# Side-chain edits at a nanobody interface with ketosteroid isomerase

The target was ketosteroid isomerase from Actinomycetes: MTTPLQTLSSYNDALAAGDMDAFVALLAPEIVWHQPGSHPLSGDHTGPGAVLDLLGGFMTASAGTFQVRPTDAPRVNGDLVALPVEFSGAREGRADLAMAGTDLFRISGGLIREVWLFSADQDVENAFWA

The starting nanobody, numbered sequentially along its chain, was: QVQLVESGGGLVQAGGSLRLSCAVSGRTISKYTMGWFRQAPGKEREFVAGILWSGDSTYVADSAKGRFTISRDNAKNSVYLQMDSLKPEDTALYYCAAVRGFFGRNLQAVSAFDYWGQGTQVTVSS

Folding the sequences together gives this model.
């Protein structure tokens, strides 16, 4: 049986490798991805296709510079896993983004079923993606 | 296993145009983010343009905005760089690069790309 931590480890490996096939394989068909804030990409993104569109949107807006990386060990409560992260990117005419956050995953049956992202400074993030 | 071959370089007068091609073999480009980089003598390799594997999303370095356009033809398994309004400062060896996917790496960085061509020389005379 694949544990939530093993699933998250595979997720982090896929991100580090830039392996989109491996990344998508970890997403439940019914996944909901909750993007915080009030910027054009904020809101709920349902299904693996919508999640890819969201990430593609960040990559397009940042001219390919958007990144997310873990900054500390994950914390587990049953099916929920909280992962400290830093996300970063650059956009022409704006200060570079480098911001702490927390990604909260609901993981069961070896699949990520729901994600909530939390940003250290939502006003700054909103302005960066506006 | 993925091989990239650039072509289309040459000598051109300032203000002129060139179209670079990157033929890809070994794998289909539909799963790869493709990029063009350049290296002028005595300088580090720098990003020029990129195209995400997920369709029409492209981006171009500030120095090339409005002058260069990246495109792909999945049927020919090729990527192109249309260069217009060329300047002597554009003189460089131009490299095609590929990496699988489009997320998780800084795609303007040389270190993000796993596969590289040998380059094609572009020389812009004043």
């Amino acid at each position: 049986m694949t544990t939530p931590l093993q699933t998250l480890s595979s997720y982090n490996d896929a991100l580090a490798a830039g392996d989109m096939d491996a990344f998508v394989a970890l997403l439940a068909p019914e996944i909901v991805w909750h993007q915080p804030g009030s910027h054009p990409l904020s809101g709920d993104h349902t299904g693996p296709g919508a999640v890819l569109d969201l990430l593609g949107g960040f990559m397009t807006a940042s001219a390919g510079t958007f990144q997310v990386r873990p900054t500390d060990a994950p914390r587990v409560n049953g099916d929920l896993v909280a992962l400290p992260v830093e996300f970063s990117g650059a956009r022409e005419g704006r200060a570079d983004l480098a911001m702490a956050g927390t990604d909260l995953f609901r993981i069961s049956g070896g699949l990520i079923r729901e994600v909530w992202l939390f940003s250290a400074d939502q006003d700054v993030e909103n302005a960066f993606w506006a | 296993q993925v091989q990239l071959v650039e072509s289309g370089g040459g000598l051109v007068q300032a203000g002129g145009s060139l179209r670079l091609s990157c033929a890809v073999s070994g794998r289909t480009i539909s799963k790869y983010t493709m990029g063009w980089f350049r290296q002028a003598p005595g300088k580090e390799r720098e990003f020029v343009a990129g195209i995400l594997w997920s369709g029409d999303s492209t981006y171009v370095a500030d120095s090339a905005k409005g002058r260069f356009t990246i495109s792909r033809d999945n049927a020919k398994n090729s990527v192109y760089l249309q260069m217009d309004s060329l300047k002597p400062e554009d003189t460089a060896l131009y490299y095609c690069a590929a990496v699988r996917g489009f997320f998780g790496r800084n795609l303007q960085a040389v270190s993000a790309f796993d596969y590289w061509g040998q380059g094609t020389q572009v020389t812009v005379s004043s």

All structures were predicted, and effects on binding were computed from them rather than measured.

## The CDR3 loop

The first mutant, Phe103→Leu with Val110→Pro, outperformed the starting design in predicted binding. Leu103 kept the ring's contacts with target Leu15, Met20 and Leu55 but exchanged Met59 and Phe66 for Phe23, suggesting that a smaller, branched side chain suited this nonpolar patch. Position 110 made no lasting contact in either form, although proline may have stiffened CDR3. Binder Ser57 lost its hydrogen bond to target Thr60. Both edits were kept, making this mutant the incumbent, or best design so far.

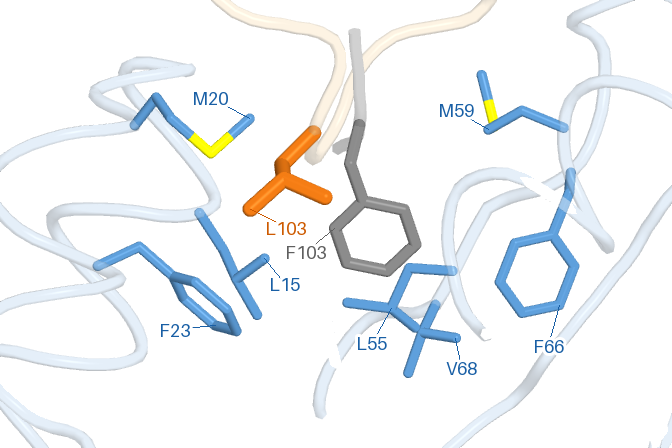
Phe103→Leu is shown with the old side chain gray, the new one orange, and target residues, including Leu15, Met20 and Phe23, blue. Throughout, dashed lines are the polar contacts of just the one model drawn; the description keeps to bonds found in a majority of the models.

Arg100→Met with Phe102→Val appeared to leave predicted affinity far lower, and the nanobody could not be placed reliably. In the incumbent, Arg100 formed a salt bridge with target Asp21, while Phe102 lay against target Met20, Leu55, Gly56 and Met59. Losing the charge, the ring's broad surface, or both could have been responsible.

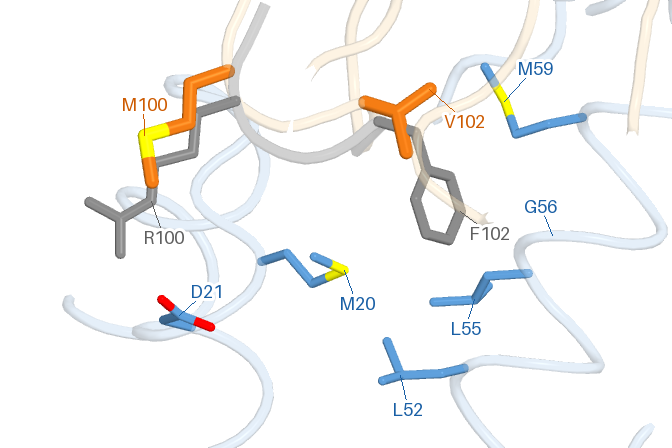
Arg100→Met and Phe102→Val are shown beside target Met20, Asp21, Leu55 and Met59.

## CDR2 and the neighbouring loops

Applied to the incumbent, Tyr59→Thr with Arg100→Glu strongly disfavored modelled binding and gave no dependable complex. Tyr59 of CDR2 had rested on target Ala63 and Gly64, which threonine might not reach. Glutamate at position 100 would also have faced target Asp21 with a like charge.

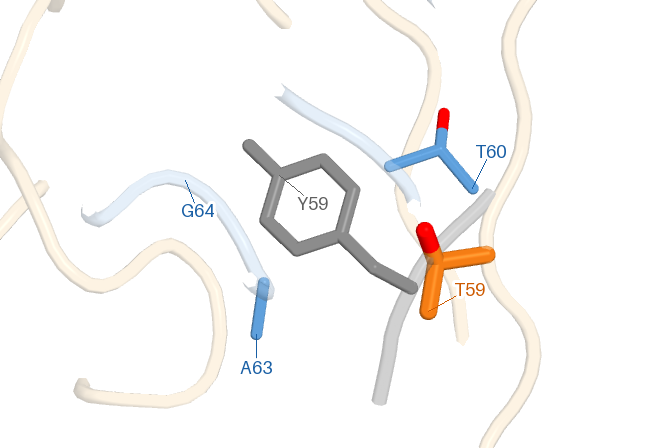
Tyr59→Thr is shown near target Thr60, Ala63 and Gly64.

The next mutant carried Ser57→Pro and Tyr59→Gln. Its predicted affinity worsened sharply, and its placement was uncertain. Ser57 had only grazed target Thr60, but proline could have distorted the CDR2 backbone, while glutamine lacked the flat ring that had covered target Ala63 and Gly64.

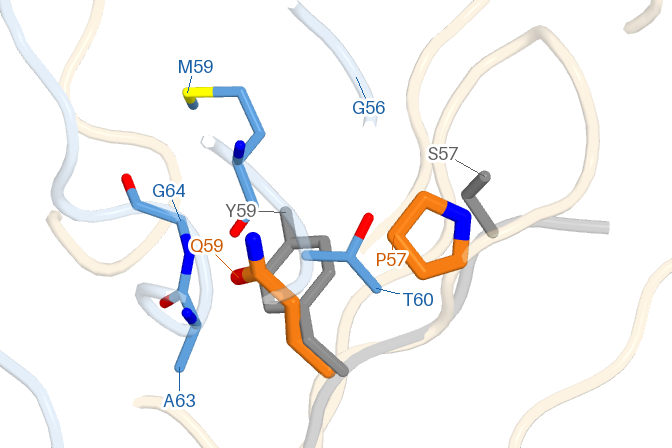
Ser57→Pro and Tyr59→Gln are overlaid on the earlier pose near target Thr60, Ala63 and Gly64.

Lys31→Met with Tyr59→Gly was computed to be highly unfavorable, with no convincing binding arrangement. Methionine could not maintain the salt bridge from Lys31, in CDR1, to target Asp21. Glycine removed the side chain beside target Ala63 and Gly64 altogether and may also have loosened CDR2.

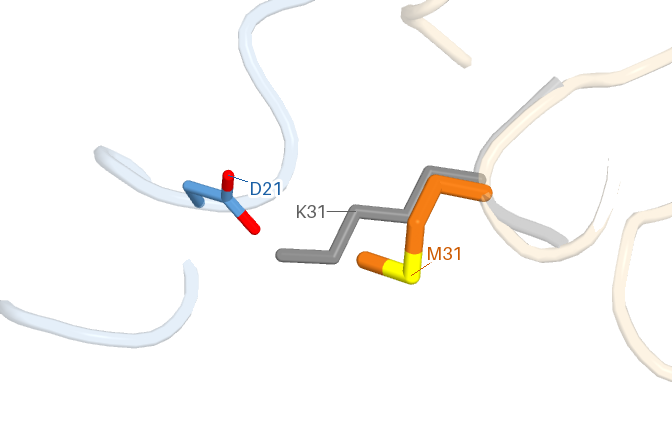
Lys31→Met is overlaid on the earlier pose beside target Asp21.

The mutant bearing Leu52→His and Arg105→His fell far short of the incumbent in predicted binding, and its orientation was unresolved. Binder Leu52 had touched target Gly56 and Met59, and Arg105 in CDR3 had hydrogen-bonded to the backbone of target Ala17. Histidine, more polar than leucine and shorter than arginine, may have filled either role poorly.

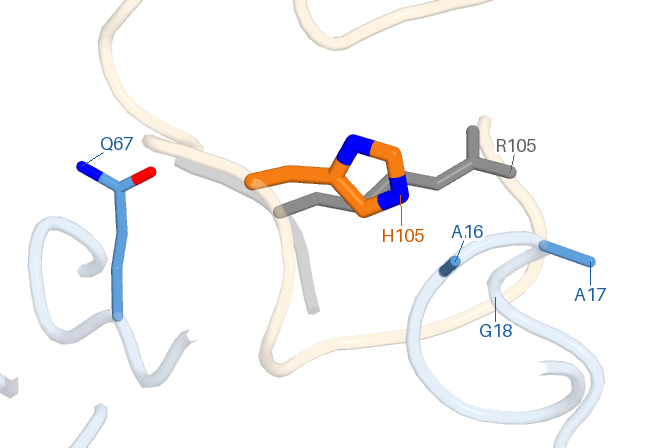
Arg105→His is shown with target Ala16, Ala17, Gly18 and Gln67.

Tyr59→Ile with Arg105→Leu seemed to leave computed affinity much lower, without a trustworthy structure. A leucine side chain could not donate the hydrogen bond to target Ala17, and isoleucine offered target Ala63 and Gly64 no aromatic face. The replacements of Tyr59 together suggested a need for its ring, although each came with another edit.

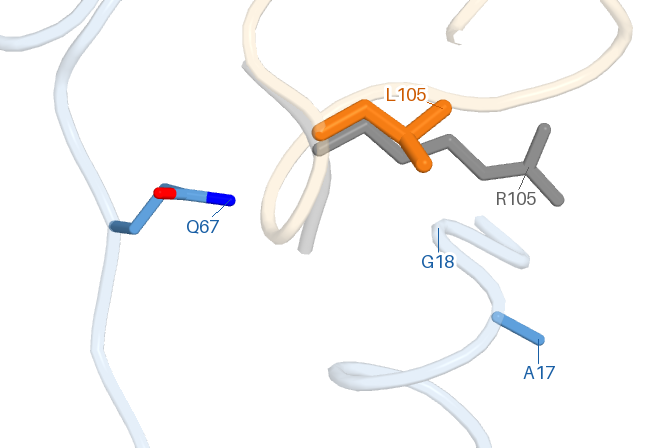
Arg105→Leu is shown with target Ala17, Gly18 and Gln67.

## CDR3 along the target backbone

Introduced into the incumbent, Trp53→Tyr with Gly104→Asn strongly favored predicted binding. Gly104 had merely brushed target Leu15 and Gln67, whereas Asn104 lay against Leu15 and hydrogen-bonded to the target backbone at Leu15 and Val68. In CDR2, Tyr53 kept tryptophan's contact with target Met20 but not with target Leu52.

Elsewhere, binder Leu103 traded target Leu55 for Gly18, binder Lys31 lost its salt bridge to Asp21, and binder Asn106 eased away from Thr65. The new amide, bridging separate stretches of target backbone, plausibly outweighed these losses, though its effect was not separated from that of Tyr53. Both edits passed into the new incumbent.

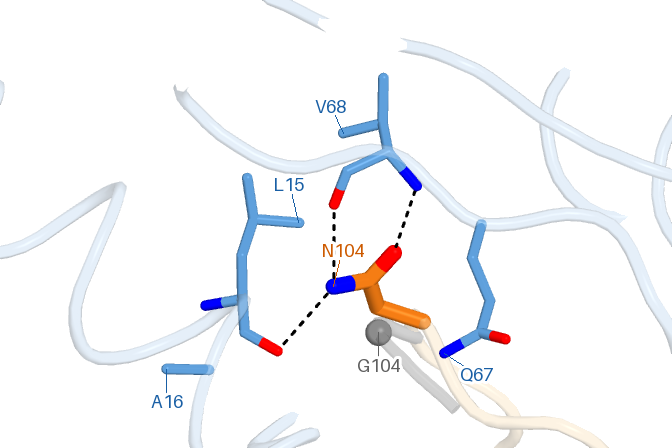
Gly104→Asn is shown among target Leu15, Ala16, Gln67 and Val68.

Phe102→Asn and Leu107→Phe came next. Expected affinity dropped steeply, and no reliable complex emerged. Asparagine put a small polar group where the ring had covered target Met20, Leu55, Gly56 and Met59. Leu107 had contacted target Met59 and Gly64, and added bulk might have disrupted its main-chain hydrogen bond with Gly64.

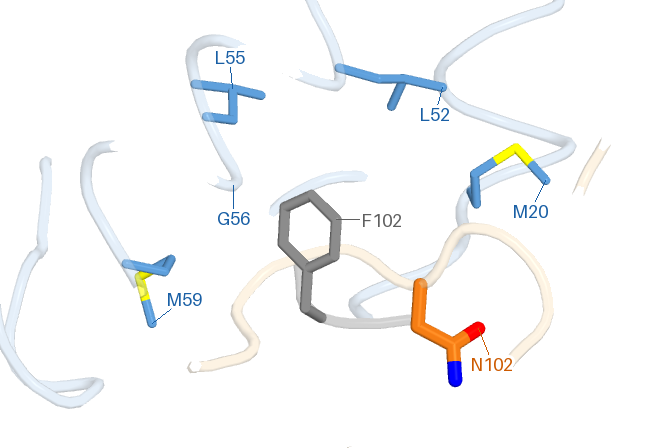
Phe102→Asn is shown against target Met20, Leu55, Gly56 and Met59.

Arg105→Trp with Asn106→Leu was predicted to be very unfavorable and left the binding mode in doubt. In this incumbent, Arg105 hydrogen-bonded to the backbone of target Ala17 and Gly18, an arrangement that a rigid indole was unlikely to reproduce. Asn106 had only skimmed target Gly64, Thr65 and Gln67, so its contacts explained little.

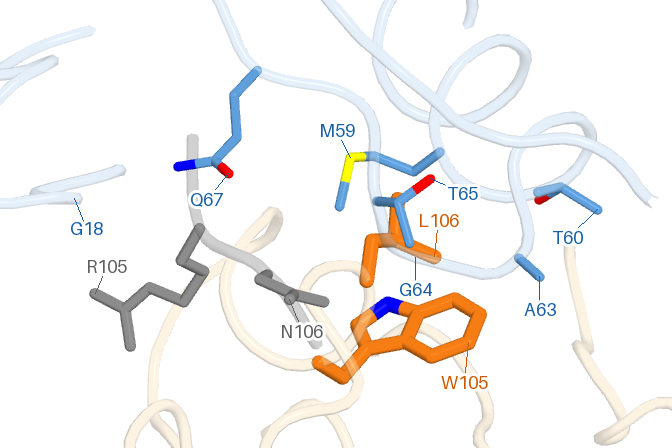
Arg105→Trp and Asn106→Leu are overlaid on the earlier pose near target Gly18, Gly64, Thr65 and Gln67.

In modelled binding, the mutant with Asn104→Leu and Arg105→Met greatly underperformed the incumbent and could not be positioned with confidence. Both replacements roughly preserved shape, but neither side chain could supply the hydrogen bonds to target Leu15, Val68, Ala17 or Gly18. Filling the space was apparently not enough.

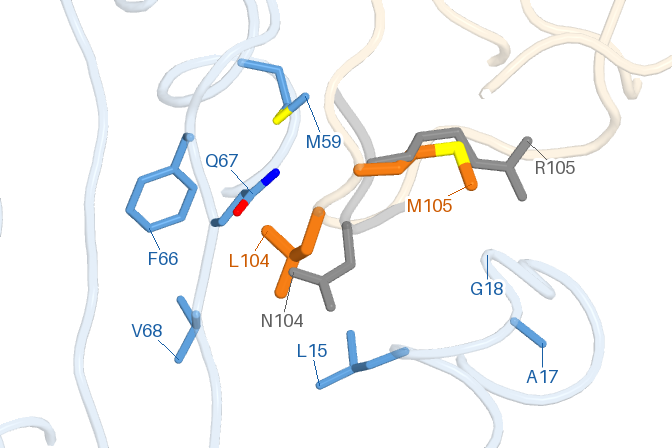
Asn104→Leu and Arg105→Met are shown near target Leu15, Ala17, Gly18 and Val68.

The reversion Leu103→Phe, paired with Arg105→Ala, appeared to leave predicted affinity far lower, with no well-defined interface. Alanine removed the group that had reached the backbone of target Ala17 and Gly18. The restored ring may also have fitted less well where leucine had nestled among target Leu15, Gly18, Met20 and Phe23.

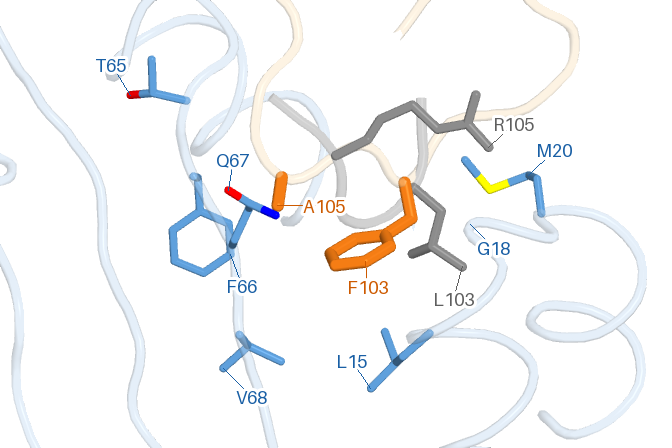
Leu103→Phe and Arg105→Ala are overlaid on the earlier pose near target Leu15, Gly18, Met20 and Phe66.

Combined instead with Gln108→Met, Leu103→Phe again strongly disfavored computed binding, although this complex could be interpreted. Phe103 kept target Leu15 and Met20 but left Gly18 and Phe23 for Leu55, Met59, Phe66 and Val68, while binder Asn104 no longer rested against Leu15. Met108 touched target Ala63 but lacked glutamine's hydrogen bond to that backbone and its contact with Thr65. Broader nonpolar contact seemingly did not compensate for these losses.

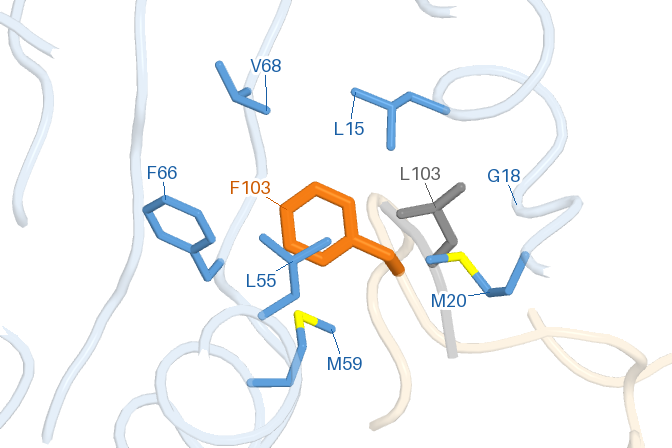
Leu103→Phe is shown among target Leu15, Met20, Leu55, Met59 and Phe66.

With Asn104→Tyr and Arg105→Asn, predicted affinity worsened greatly and the geometry of the complex became uncertain. Tyrosine was probably too large to bridge target Leu15 and Val68 as the amide had. Asparagine at position 105 remained polar but may have been too short to reach target Ala17 and Gly18.

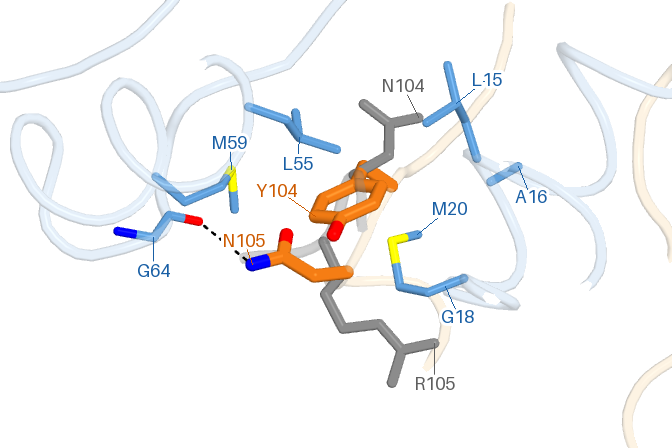
Asn104→Tyr and Arg105→Asn are shown near target Leu15, Ala16, Gly18 and Met20.

## The later part of CDR3 and the surface around target Met59

Ala109→Glu with Phe113→Tyr was favorable for predicted binding. Neither CDR3 position touched the target consistently before or after, although binder Asn106 regained its contact with target Thr65. Direct contacts at the edited sites did not explain the gain, which may have reflected a change in loop conformation. This mutant became the incumbent.

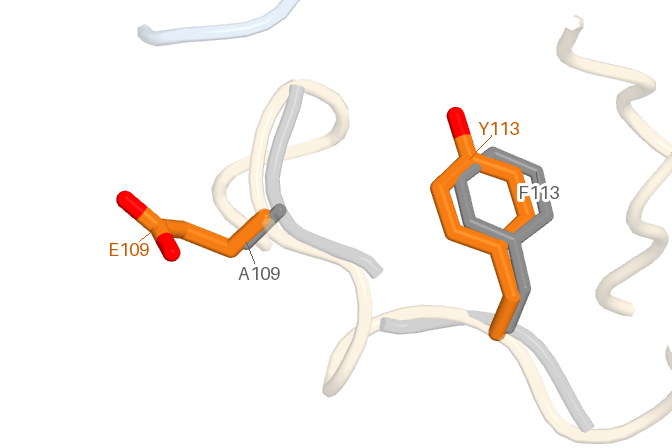
Ala109→Glu and Phe113→Tyr are shown with no target residue close enough to be drawn.

The mutant with Arg105→Gln and Leu107→Phe trailed the incumbent by a wide margin in predicted binding and had no dependable placement. Glutamine, shorter and uncharged, may have missed the backbone of target Ala17. Phenylalanine might again have crowded target Met59 and Gly64, where Leu107 had combined side-chain contact with a main-chain hydrogen bond.

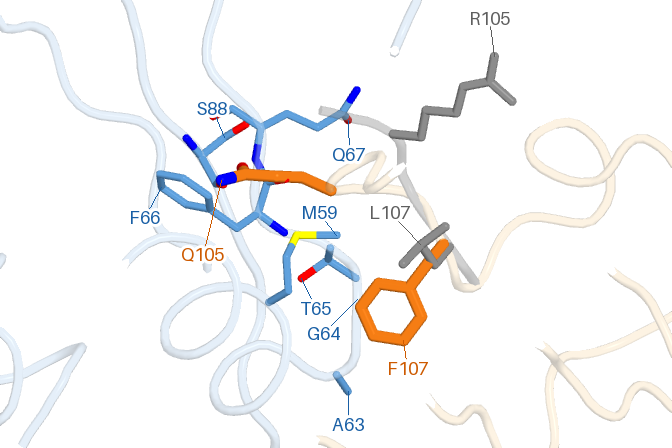
Arg105→Gln and Leu107→Phe are overlaid on the earlier pose near target Met59, Gly64, Thr65 and Gln67.

Leu52→Ser with Asn106→Ile seemed to leave expected affinity much lower, and the modelled complex was unreliable. Serine withdrew the nonpolar surface that binder Leu52 had presented to target Gly56 and Met59. Isoleucine, branched and nonpolar, may have suited target Thr65 less well than Asn106 had.

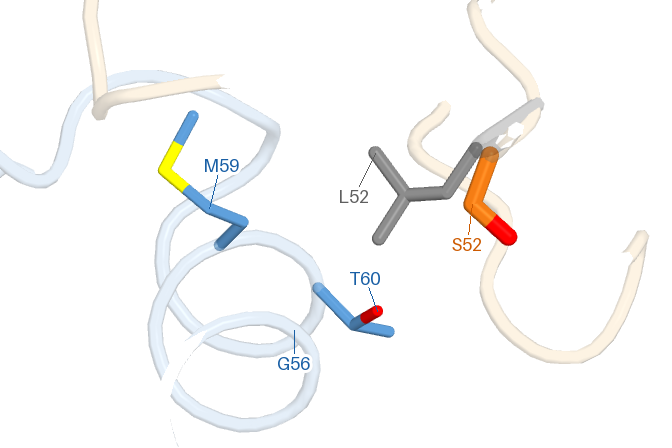
Binder Leu52→Ser is overlaid on the earlier pose beside target Gly56, Met59 and Thr60.

## The interface as a whole

The best design carried Trp53→Tyr, Phe103→Leu, Gly104→Asn, Ala109→Glu, Val110→Pro and Phe113→Tyr. Its interface was modelled with confidence, and its predicted binding far exceeded that of the starting nanobody.

Its sequence was: QVQLVESGGGLVQAGGSLRLSCAVSGRTISKYTMGWFRQAPGKEREFVAGILYSGDSTYVADSAKGRFTISRDNAKNSVYLQMDSLKPEDTALYYCAAVRGFLNRNLQEPSAYDYWGQGTQVTVSS

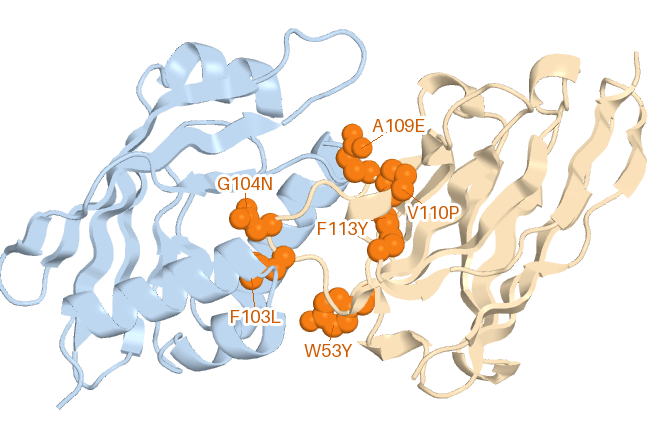
The final complex is shown with the target pale blue, the binder pale orange, and side chains that differ from the start as orange spheres.

The predictions favored a CDR3 that combined nonpolar packing with hydrogen bonds to the target backbone. An aromatic Phe102 and a smaller, aliphatic Leu103 covered the patch around target Leu15, Met20, Phe23, Leu55 and Met59. Beside them, the compact amide of Asn104 bridged target Leu15 and Val68, the long donor Arg105 reached Ala17, and Gln108 bonded to Ala63. Binder Leu107 met target Met59 and Gly64, the polar Asn106 lay on Thr65, and the positive Arg100 paired with Asp21. From CDR2, the nonpolar Leu52 covered target Gly56 and Met59, and the aromatic Tyr59 covered Ala63 and Gly64.

The predictions disfavored shrinking Phe102, placing phenylalanine at 103 or 107, making binder position 52 polar, removing the positive charge at 100, and replacing Tyr59, Arg105 or the amides at 104, 106 and 108. Because every mutant carried paired edits, each preference remained an inference, best supported where different replacements fared alike, as at Tyr59 and Arg105.